# Redesigning an antibody Fv against an abortive infection-like protein

The target is an abortive infection protein-like C-terminal domain-containing protein from Bacilli.

Target sequence: MLYLLTDDKKIERIDDYGTVTPQIEKSFEFGNDQILKKILNQAVELYKSPDIQSRKYSVEKLWDAYERLKSYYDLSGGKKHNSINTIINQIAGENEEFLNLLNIEFKALTDYGNKFSIRHSERSQVEISDEQHYDYLFNRCLSLIALALHYLDN

Starting antibody Fv, heavy and light chains, each numbered sequentially from its own first residue: VH: QVQLKQSGAELMKPGASVKISCKATGYDFLYYDMEWVKQRPGHGLEWIGEIDPFTGETNYNEKFKGKATLTADTSSNTAYMQLSSLTSEDSAVYYCARLDLYRSPLRSDEDGAFWGQGTSVTVSS VL: DIQLTQSPASLSASVGETVTITCRASGNLNNDLAWYQQKQGKSPQLLVYNAKNAEDGVPSRFSGSGSGTQYSLKINSLQPEDFGNYYCQHFSAYTLTFGGGTKLELK

Every structure and every effect on binding described here is computed, taken from a structure prediction model's scoring of the interface, and none has been measured.

## 1. Light chain: phenylalanine in place of Tyr94

The first candidate puts phenylalanine in place of light Tyr94, in CDR-L3. In the starting design this tyrosine only grazes target Gln34. The substitution removes a hydroxyl and keeps the aromatic ring.

The candidate is predicted to diminish binding by a large margin, so the starting design remains the incumbent. The model finds no dependable placement for the variant, which leaves no new contacts to read. So slight a contact in the old design does not explain so large a drop.

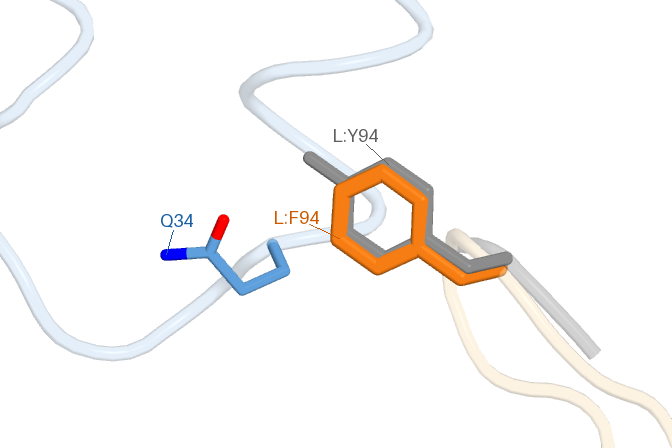
Light Tyr94 (gray) and the phenylalanine that replaces it (orange), with target Gln34 in blue. Throughout, dashed lines are the polar contacts of just the one model drawn; only those that persist from model to model count as bonds in the text.

## 2. Light chain: tyrosine in place of Asp32

Here tyrosine takes the place of light Asp32, in CDR-L1. The aspartate forms a salt bridge with target Arg68 and packs against target Ile35.

By the model, this candidate is far less likely to bind, and the incumbent stands. Again the pose is too uncertain to show what the tyrosine does. An uncharged side chain cannot keep the salt bridge to Arg68, which may be part of the cost, but the contacts cannot settle it.

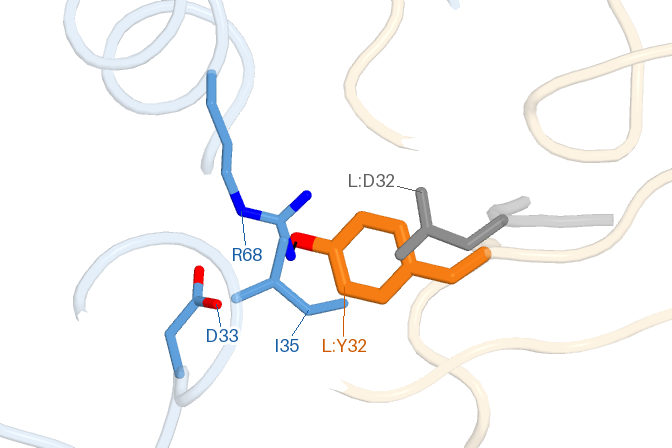
Light Asp32 replaced by tyrosine, shown with target Asp33, Ile35 and Arg68.

## 3. Heavy Asp109 to serine, light Asp32 to tyrosine, light Tyr94 to phenylalanine

This candidate joins both earlier substitutions to a third, serine in place of heavy Asp109 in CDR-H3. That aspartate forms a salt bridge with target Arg123. Light Asp32 pairs with Arg68, and light Tyr94 lightly meets Gln34.

The combination ranks far lower than the incumbent, which is kept. No reliable pose emerges. Two charged partnerships are given up at once, a plausible cost, but the result cannot be divided among the three changes.

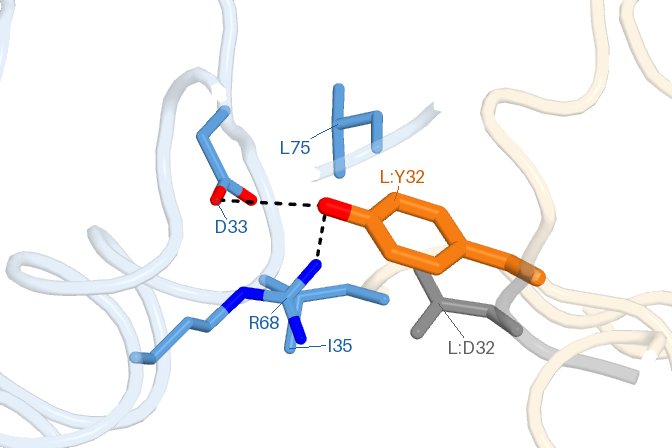
The tyrosine replacing light Asp32, with target Asp33, Ile35, Arg68 and Leu75.

## 4. Light chain: proline in place of Thr95

Proline replaces light Thr95, in CDR-L3. The threonine has no lasting contact with the target.

Predicted affinity is far higher, and this candidate becomes the incumbent; Pro95 is carried forward. The proline itself touches nothing on the target either. The changes lie elsewhere: heavy Asp52 now hydrogen-bonds to Gln42, the side chain of light Asn30 to the backbone of Ser71, and the backbone of light Tyr94 to Gln34. In exchange, heavy Asp28 loses its contacts with Tyr57, and light Ala93 its packing on Gln34. Proline is more rigid than threonine, so it may steady the loop, though that is an inference the contacts cannot prove.

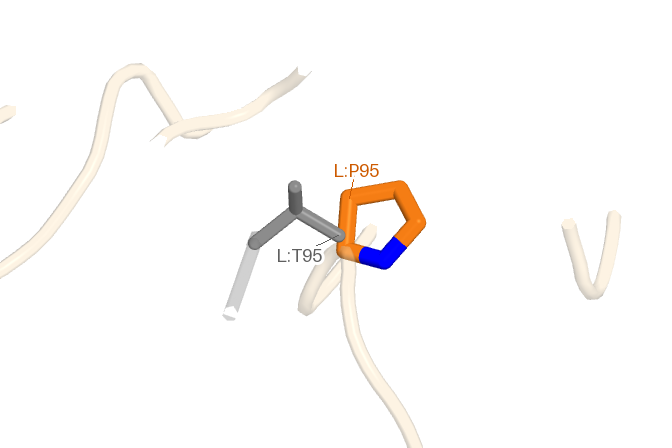
Light Thr95 and the proline that replaces it, with no target residue close enough to be drawn.

## 5. Heavy chain: serine in place of Asp109

Serine replaces heavy Asp109, now tested alone and beside Pro95. In the new incumbent this aspartate no longer holds a lasting contact with the target.

The score is essentially unchanged, and the incumbent is retained. The serine just reaches target Glu122, while heavy Asp28 regains a hydrogen bond to Tyr57. An aspartate without a partner probably has little to lose.

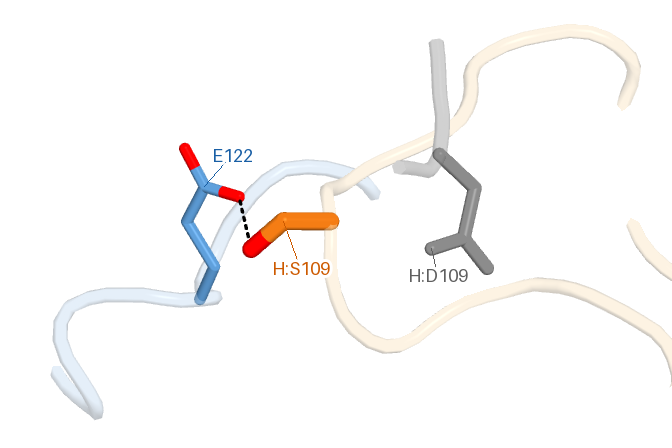
Heavy Asp109 replaced by serine, near target Glu122, with the old binder laid onto the new pose.

## 6. Heavy chain: glutamine in place of Ser108

Next door in CDR-H3, glutamine replaces heavy Ser108, which lightly meets target Ser121 and Arg123.

The model ranks this candidate level with the incumbent, which does not change. The longer glutamine packs against Arg119 instead. One modest contact seems to have been traded for another.

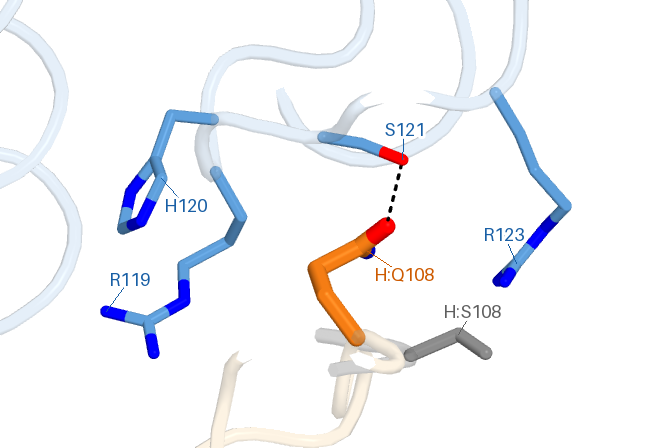
Heavy Ser108 replaced by glutamine, with target Arg119, His120, Ser121 and Arg123.

## 7. Heavy Arg103 to leucine, heavy Arg107 to tyrosine, light Asn31 to tryptophan

Two of these substitutions fall in CDR-H3 and one in CDR-L1. Heavy Arg103 makes a faint contact with target Arg119; heavy Arg107 and light Asn31 have no stable target partner.

The candidate is inferior by the score, and the incumbent holds. Yet contacts are gained. Trp31 packs against Asp74, Gly77 and Gly78, and its side chain hydrogen-bonds to the backbone of Asp74. Leu103 packs against Asp64, Tyr107 finds nothing, and heavy Asp28 recovers its contacts with Tyr57. Greasy leucine is a poor match for a charged aspartate, which may contribute, but these contacts do not explain the loss.

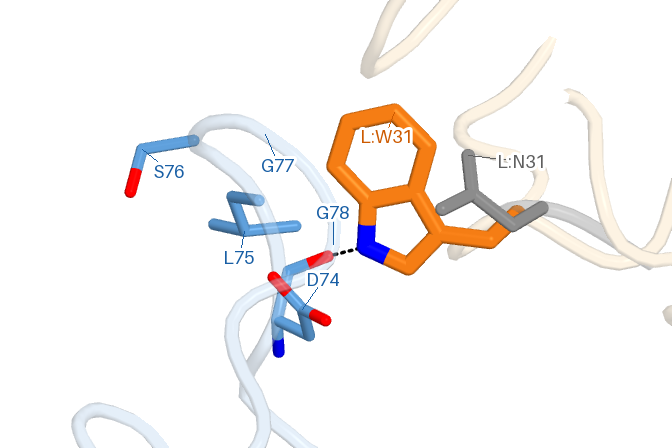
Light Asn31 replaced by tryptophan, with target Asp74, Leu75, Ser76, Gly77 and Gly78.

## 8. Heavy Asp28 to glycine, heavy Tyr31 to glycine, heavy Arg107 to aspartate

Glycine replaces two CDR-H1 residues. Heavy Asp28 lightly meets target Gln53 and Tyr57. Heavy Tyr31 does much more: it packs against Leu46, Gln53, Ser54 and Tyr57 and hydrogen-bonds to Asp51 and Ser54. Aspartate also replaces heavy Arg107, which has no lasting contact.

Binding is predicted to be far weaker, so the incumbent stays. Gly31 keeps only a backbone hydrogen bond, to Lys61, and heavy Tyr32 loses its packing on Tyr57. Asp107 gains a backbone hydrogen bond to Arg123, and heavy Leu30, Asp52 and Tyr102 also pick up contacts. Losing the large aromatic side chain at 31 is the likeliest cause, though the three changes were never separated.

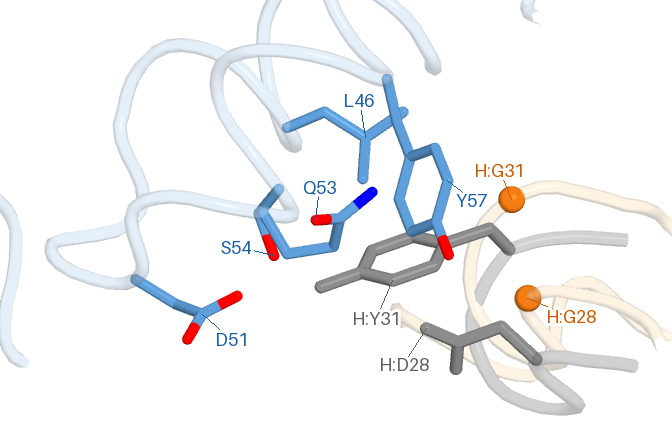
Heavy Asp28 and Tyr31, both replaced by glycine, with target Leu46, Asp51, Gln53, Ser54 and Tyr57.

## 9. Heavy chain: serine in place of Asp33

Serine replaces heavy Asp33, in CDR-H1. The aspartate forms a salt bridge with target Lys38 and a hydrogen bond to Gln42.

This candidate ranks lower, and the incumbent is kept. The serine has only a weak contact with Gln42, and a regained hydrogen bond from heavy Asp28 to Tyr57 does not make up for it. The missing negative charge opposite Lys38 is the probable reason.

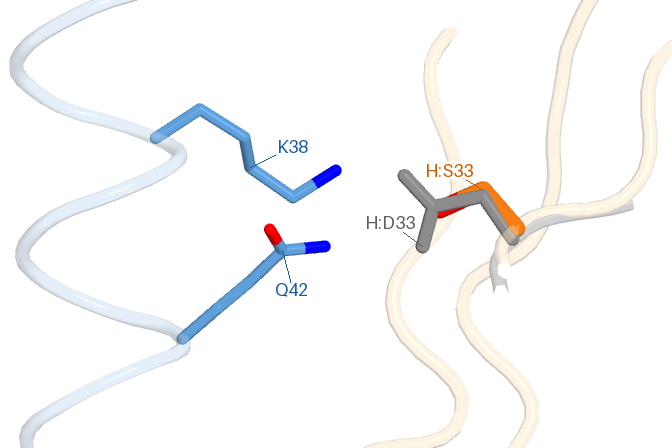
Heavy Asp33 replaced by serine, with target Lys38 and Gln42.

## 10. Heavy chain: glutamate in place of Phe54

Glutamate replaces heavy Phe54, in CDR-H2, whose ring packs against target Glu45, Leu46 and Ser54.

The model considers this candidate far less likely to bind, and the incumbent remains. No trustworthy pose is returned. Glutamate gives up the aromatic surface and would bring a negative charge towards Glu45, a likely source of repulsion.

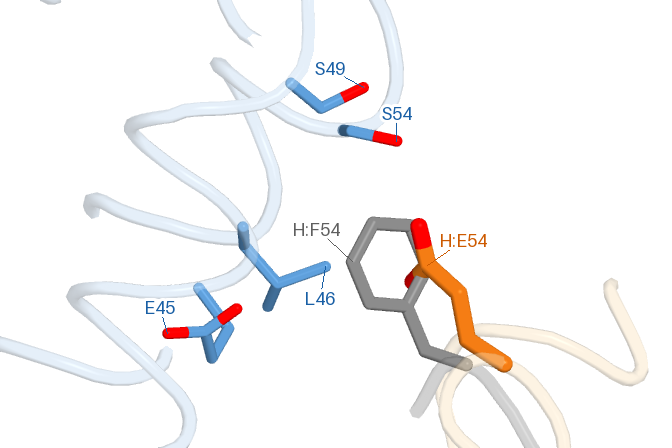
Heavy Phe54 replaced by glutamate, with the variant laid onto the earlier design's pose and target Glu45, Leu46, Ser49 and Ser54 drawn.

## 11. Light chain: serine in place of Tyr94

Serine replaces light Tyr94. In the incumbent, this tyrosine packs against target Ile35, and its backbone hydrogen-bonds to Gln34.

Predicted affinity is much lower, and the incumbent is unchanged. The model cannot place the variant with confidence. Serine is small and polar, so it probably cannot replace the ring against Ile35.

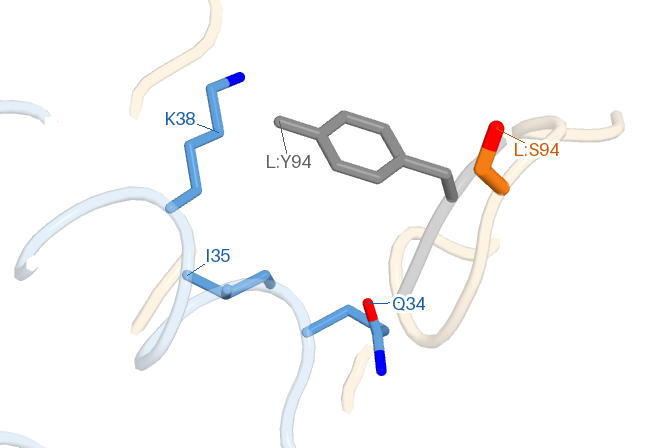
Light Tyr94 replaced by serine, with target Gln34, Ile35 and Lys38.

## 12. Heavy chain: asparagine in place of Asp100

Asparagine replaces heavy Asp100, in CDR-H3, which forms a salt bridge with target Arg119.

The change makes no real difference to the score, and the incumbent stays. The asparagine, which has no charge, loses the salt bridge and finds no lasting contact, while heavy Asp28 again hydrogen-bonds to Tyr57. This salt bridge seems to contribute little.

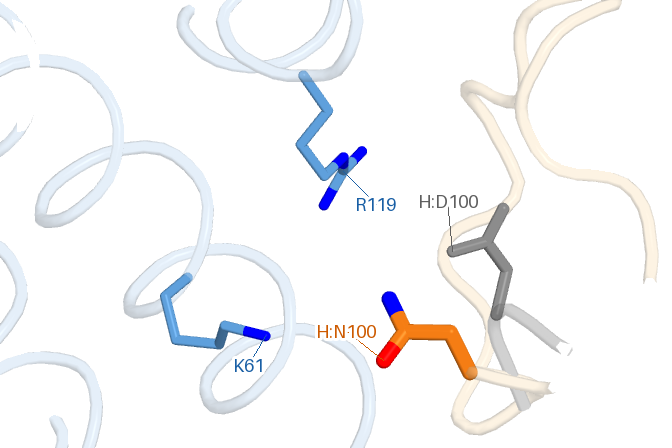
Heavy Asp100 replaced by asparagine, with target Lys61 and Arg119.

## 13. Heavy Arg103 to proline, light Phe91 to tyrosine, light Tyr94 to threonine

Heavy Arg103 lightly meets target Arg119, and light Phe91 does the same with Ile35 and Arg68. Light Tyr94 packs against Ile35 and has its backbone bond to Gln34.

The candidate is far inferior by the score, and the incumbent holds. No pose is clear enough to interpret. Threonine, like serine, lacks a ring to set against Ile35, a plausible factor, but the other two substitutions may share the blame.

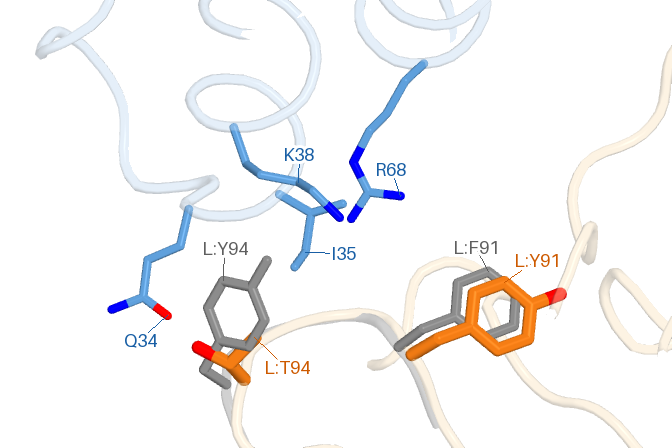
Light Phe91 replaced by tyrosine and light Tyr94 by threonine, with the variant laid onto the earlier design's pose and target Gln34, Ile35, Lys38 and Arg68 drawn.

## 14. Heavy Tyr31 to methionine, heavy Phe54 to threonine, light Asn30 to tyrosine

Heavy Tyr31 and Phe54 both pack against target Leu46 and Ser54, and Tyr31 also hydrogen-bonds to Asp51 and Ser54. The side chain of light Asn30 hydrogen-bonds to the backbone of Ser71.

This candidate is predicted to diminish binding severely, leaving the incumbent in place. The new side chains have no reliable pose. Two aromatic rings disappear from the heavy chain together, which probably matters, though no single substitution can be held responsible.

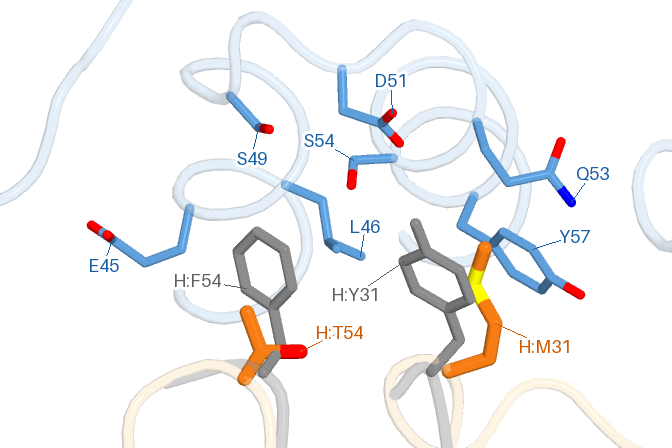
Heavy Tyr31 replaced by methionine and heavy Phe54 by threonine, with the variant laid onto the earlier design's pose and target Glu45, Leu46, Ser49, Asp51, Gln53, Ser54 and Tyr57 drawn.

## 15. Heavy Thr55 to tryptophan, heavy Arg103 to histidine, light Tyr94 to isoleucine

Heavy Thr55, in CDR-H2, packs against target Glu45. Heavy Arg103 has its faint contact with Arg119, and light Tyr94 its place against Ile35 and Gln34.

The candidate ranks far below the incumbent, which is retained. The pose is too doubtful to read. Isoleucine is greasy but not aromatic, and tryptophan is much bulkier than threonine; either could hurt, and the result does not say which does.

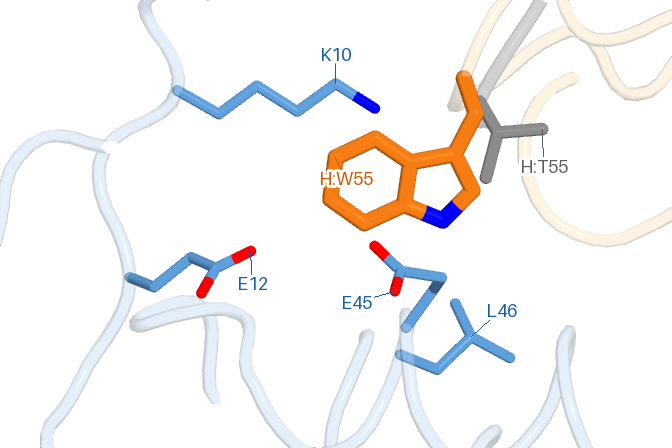
Heavy Thr55 replaced by tryptophan, with the variant laid onto the earlier design's pose and target Lys10, Glu12, Glu45 and Leu46 drawn.

## 16. Heavy Asp109 to serine, light Asp32 to tyrosine, light Tyr94 to phenylalanine, beside Pro95

These are the three substitutions of candidate 3, now made with Pro95 present. Heavy Asp109 has no lasting contact, light Asp32 holds its salt bridge with target Arg68, and light Tyr94 packs against Ile35 while its backbone bonds to Gln34.

This time the trio is predicted to boost binding, by a clear margin. The candidate becomes the incumbent, and all three changes join Pro95. Tyr32 packs against Arg68 in place of the salt bridge, Phe94 packs against Gln34 and Ile35, and Ser109 touches nothing steadily. Heavy Asp28 gains hydrogen bonds to Gln53 and Tyr57. Serine at 109 was neutral alone, so the gain probably comes from the light-chain aromatics or from the combination. Since the same trio failed beside Thr95, its benefit appears to depend on Pro95.

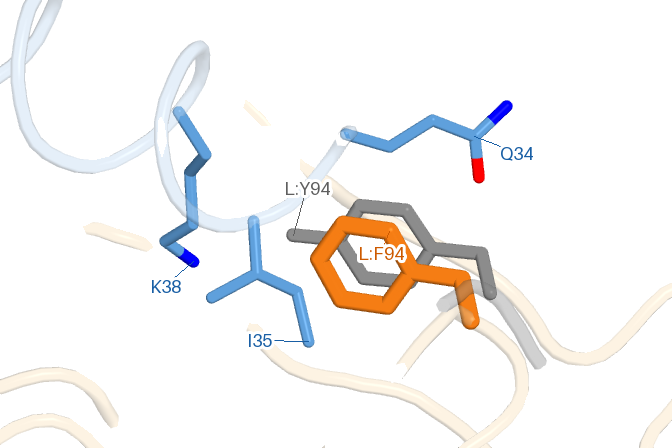
Light Tyr94 replaced by phenylalanine, with target Gln34, Ile35 and Lys38.

## 17. Heavy Leu30 to lysine, heavy Ser104 to lysine, light Glu55 to tyrosine

Heavy Ser104 packs against target Asp64 and Glu67, and its backbone hydrogen-bonds to Asp64. Heavy Leu30 and light Glu55 have no lasting target contact.

The candidate scores on a par with the incumbent, which is not replaced. Lys104 leaves its old partners for a light contact with Ser71 and Asp74, Lys30 slightly meets Asp51 and Ser54, and Tyr55 meets nothing. Light Tyr32 gains a hydrogen bond to Ser71, and heavy Tyr102 one to Lys38. Gains and losses appear to cancel.

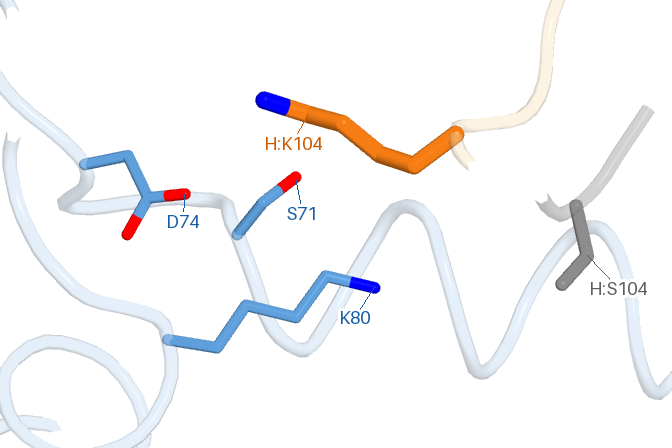
Heavy Ser104 replaced by lysine, with target Ser71, Asp74 and Lys80 and the old binder laid onto the new pose.

## The best design

The overall best is candidate 16, which carries light Pro95, Tyr32 and Phe94 and heavy Ser109. It is predicted to bind far better than the starting design.

Final design: VH: QVQLKQSGAELMKPGASVKISCKATGYDFLYYDMEWVKQRPGHGLEWIGEIDPFTGETNYNEKFKGKATLTADTSSNTAYMQLSSLTSEDSAVYYCARLDLYRSPLRSSEDGAFWGQGTSVTVSS VL: DIQLTQSPASLSASVGETVTITCRASGNLNNYLAWYQQKQGKSPQLLVYNAKNAEDGVPSRFSGSGSGTQYSLKINSLQPEDFGNYYCQHFSAFPLTFGGGTKLELK

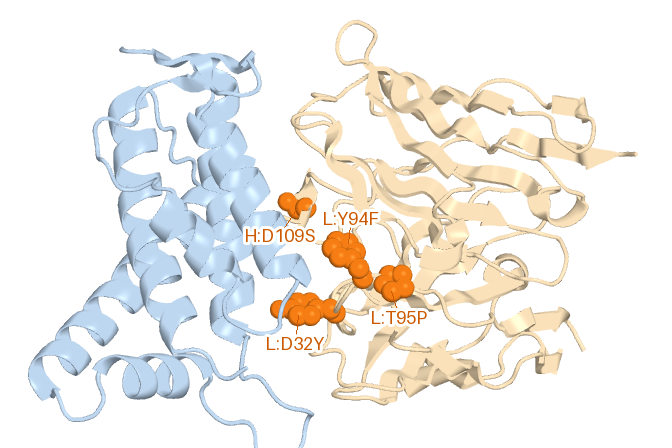
The whole final complex, with the target in pale blue, the binder in pale orange, and the side chains that differ from the start as orange spheres.

## What this target wants from a binder

The predictions favor a heavy chain that sets aromatic rings against the surface around target Leu46 and Ser54. Phe54 should stay aromatic: glutamate there, tested alone, was far worse. Tyr31 looks equally valuable, though it was only ever changed along with other residues.

Target Lys38 calls for negative charge. Heavy Asp33 supplies it, and serine there cost predicted binding; heavy Glu50 also pairs with Lys38 but was never varied.

On the light chain, position 94 favors an aromatic residue against Ile35. Serine alone was far worse, and threonine and isoleucine failed in company. Phenylalanine did well only beside Pro95, the one substitution shown to help by itself. Tyrosine at light 32 follows the same pattern, harmful beside Thr95 and part of a better design beside Pro95, so these positions are best judged together.

Heavy 100, 108 and 109 tolerated the single changes tried, even where a salt bridge was lost. The predictions therefore advise against counting salt bridges as equal, against placing acid near Glu45, and against assuming that a substitution which fails in one background will fail in another.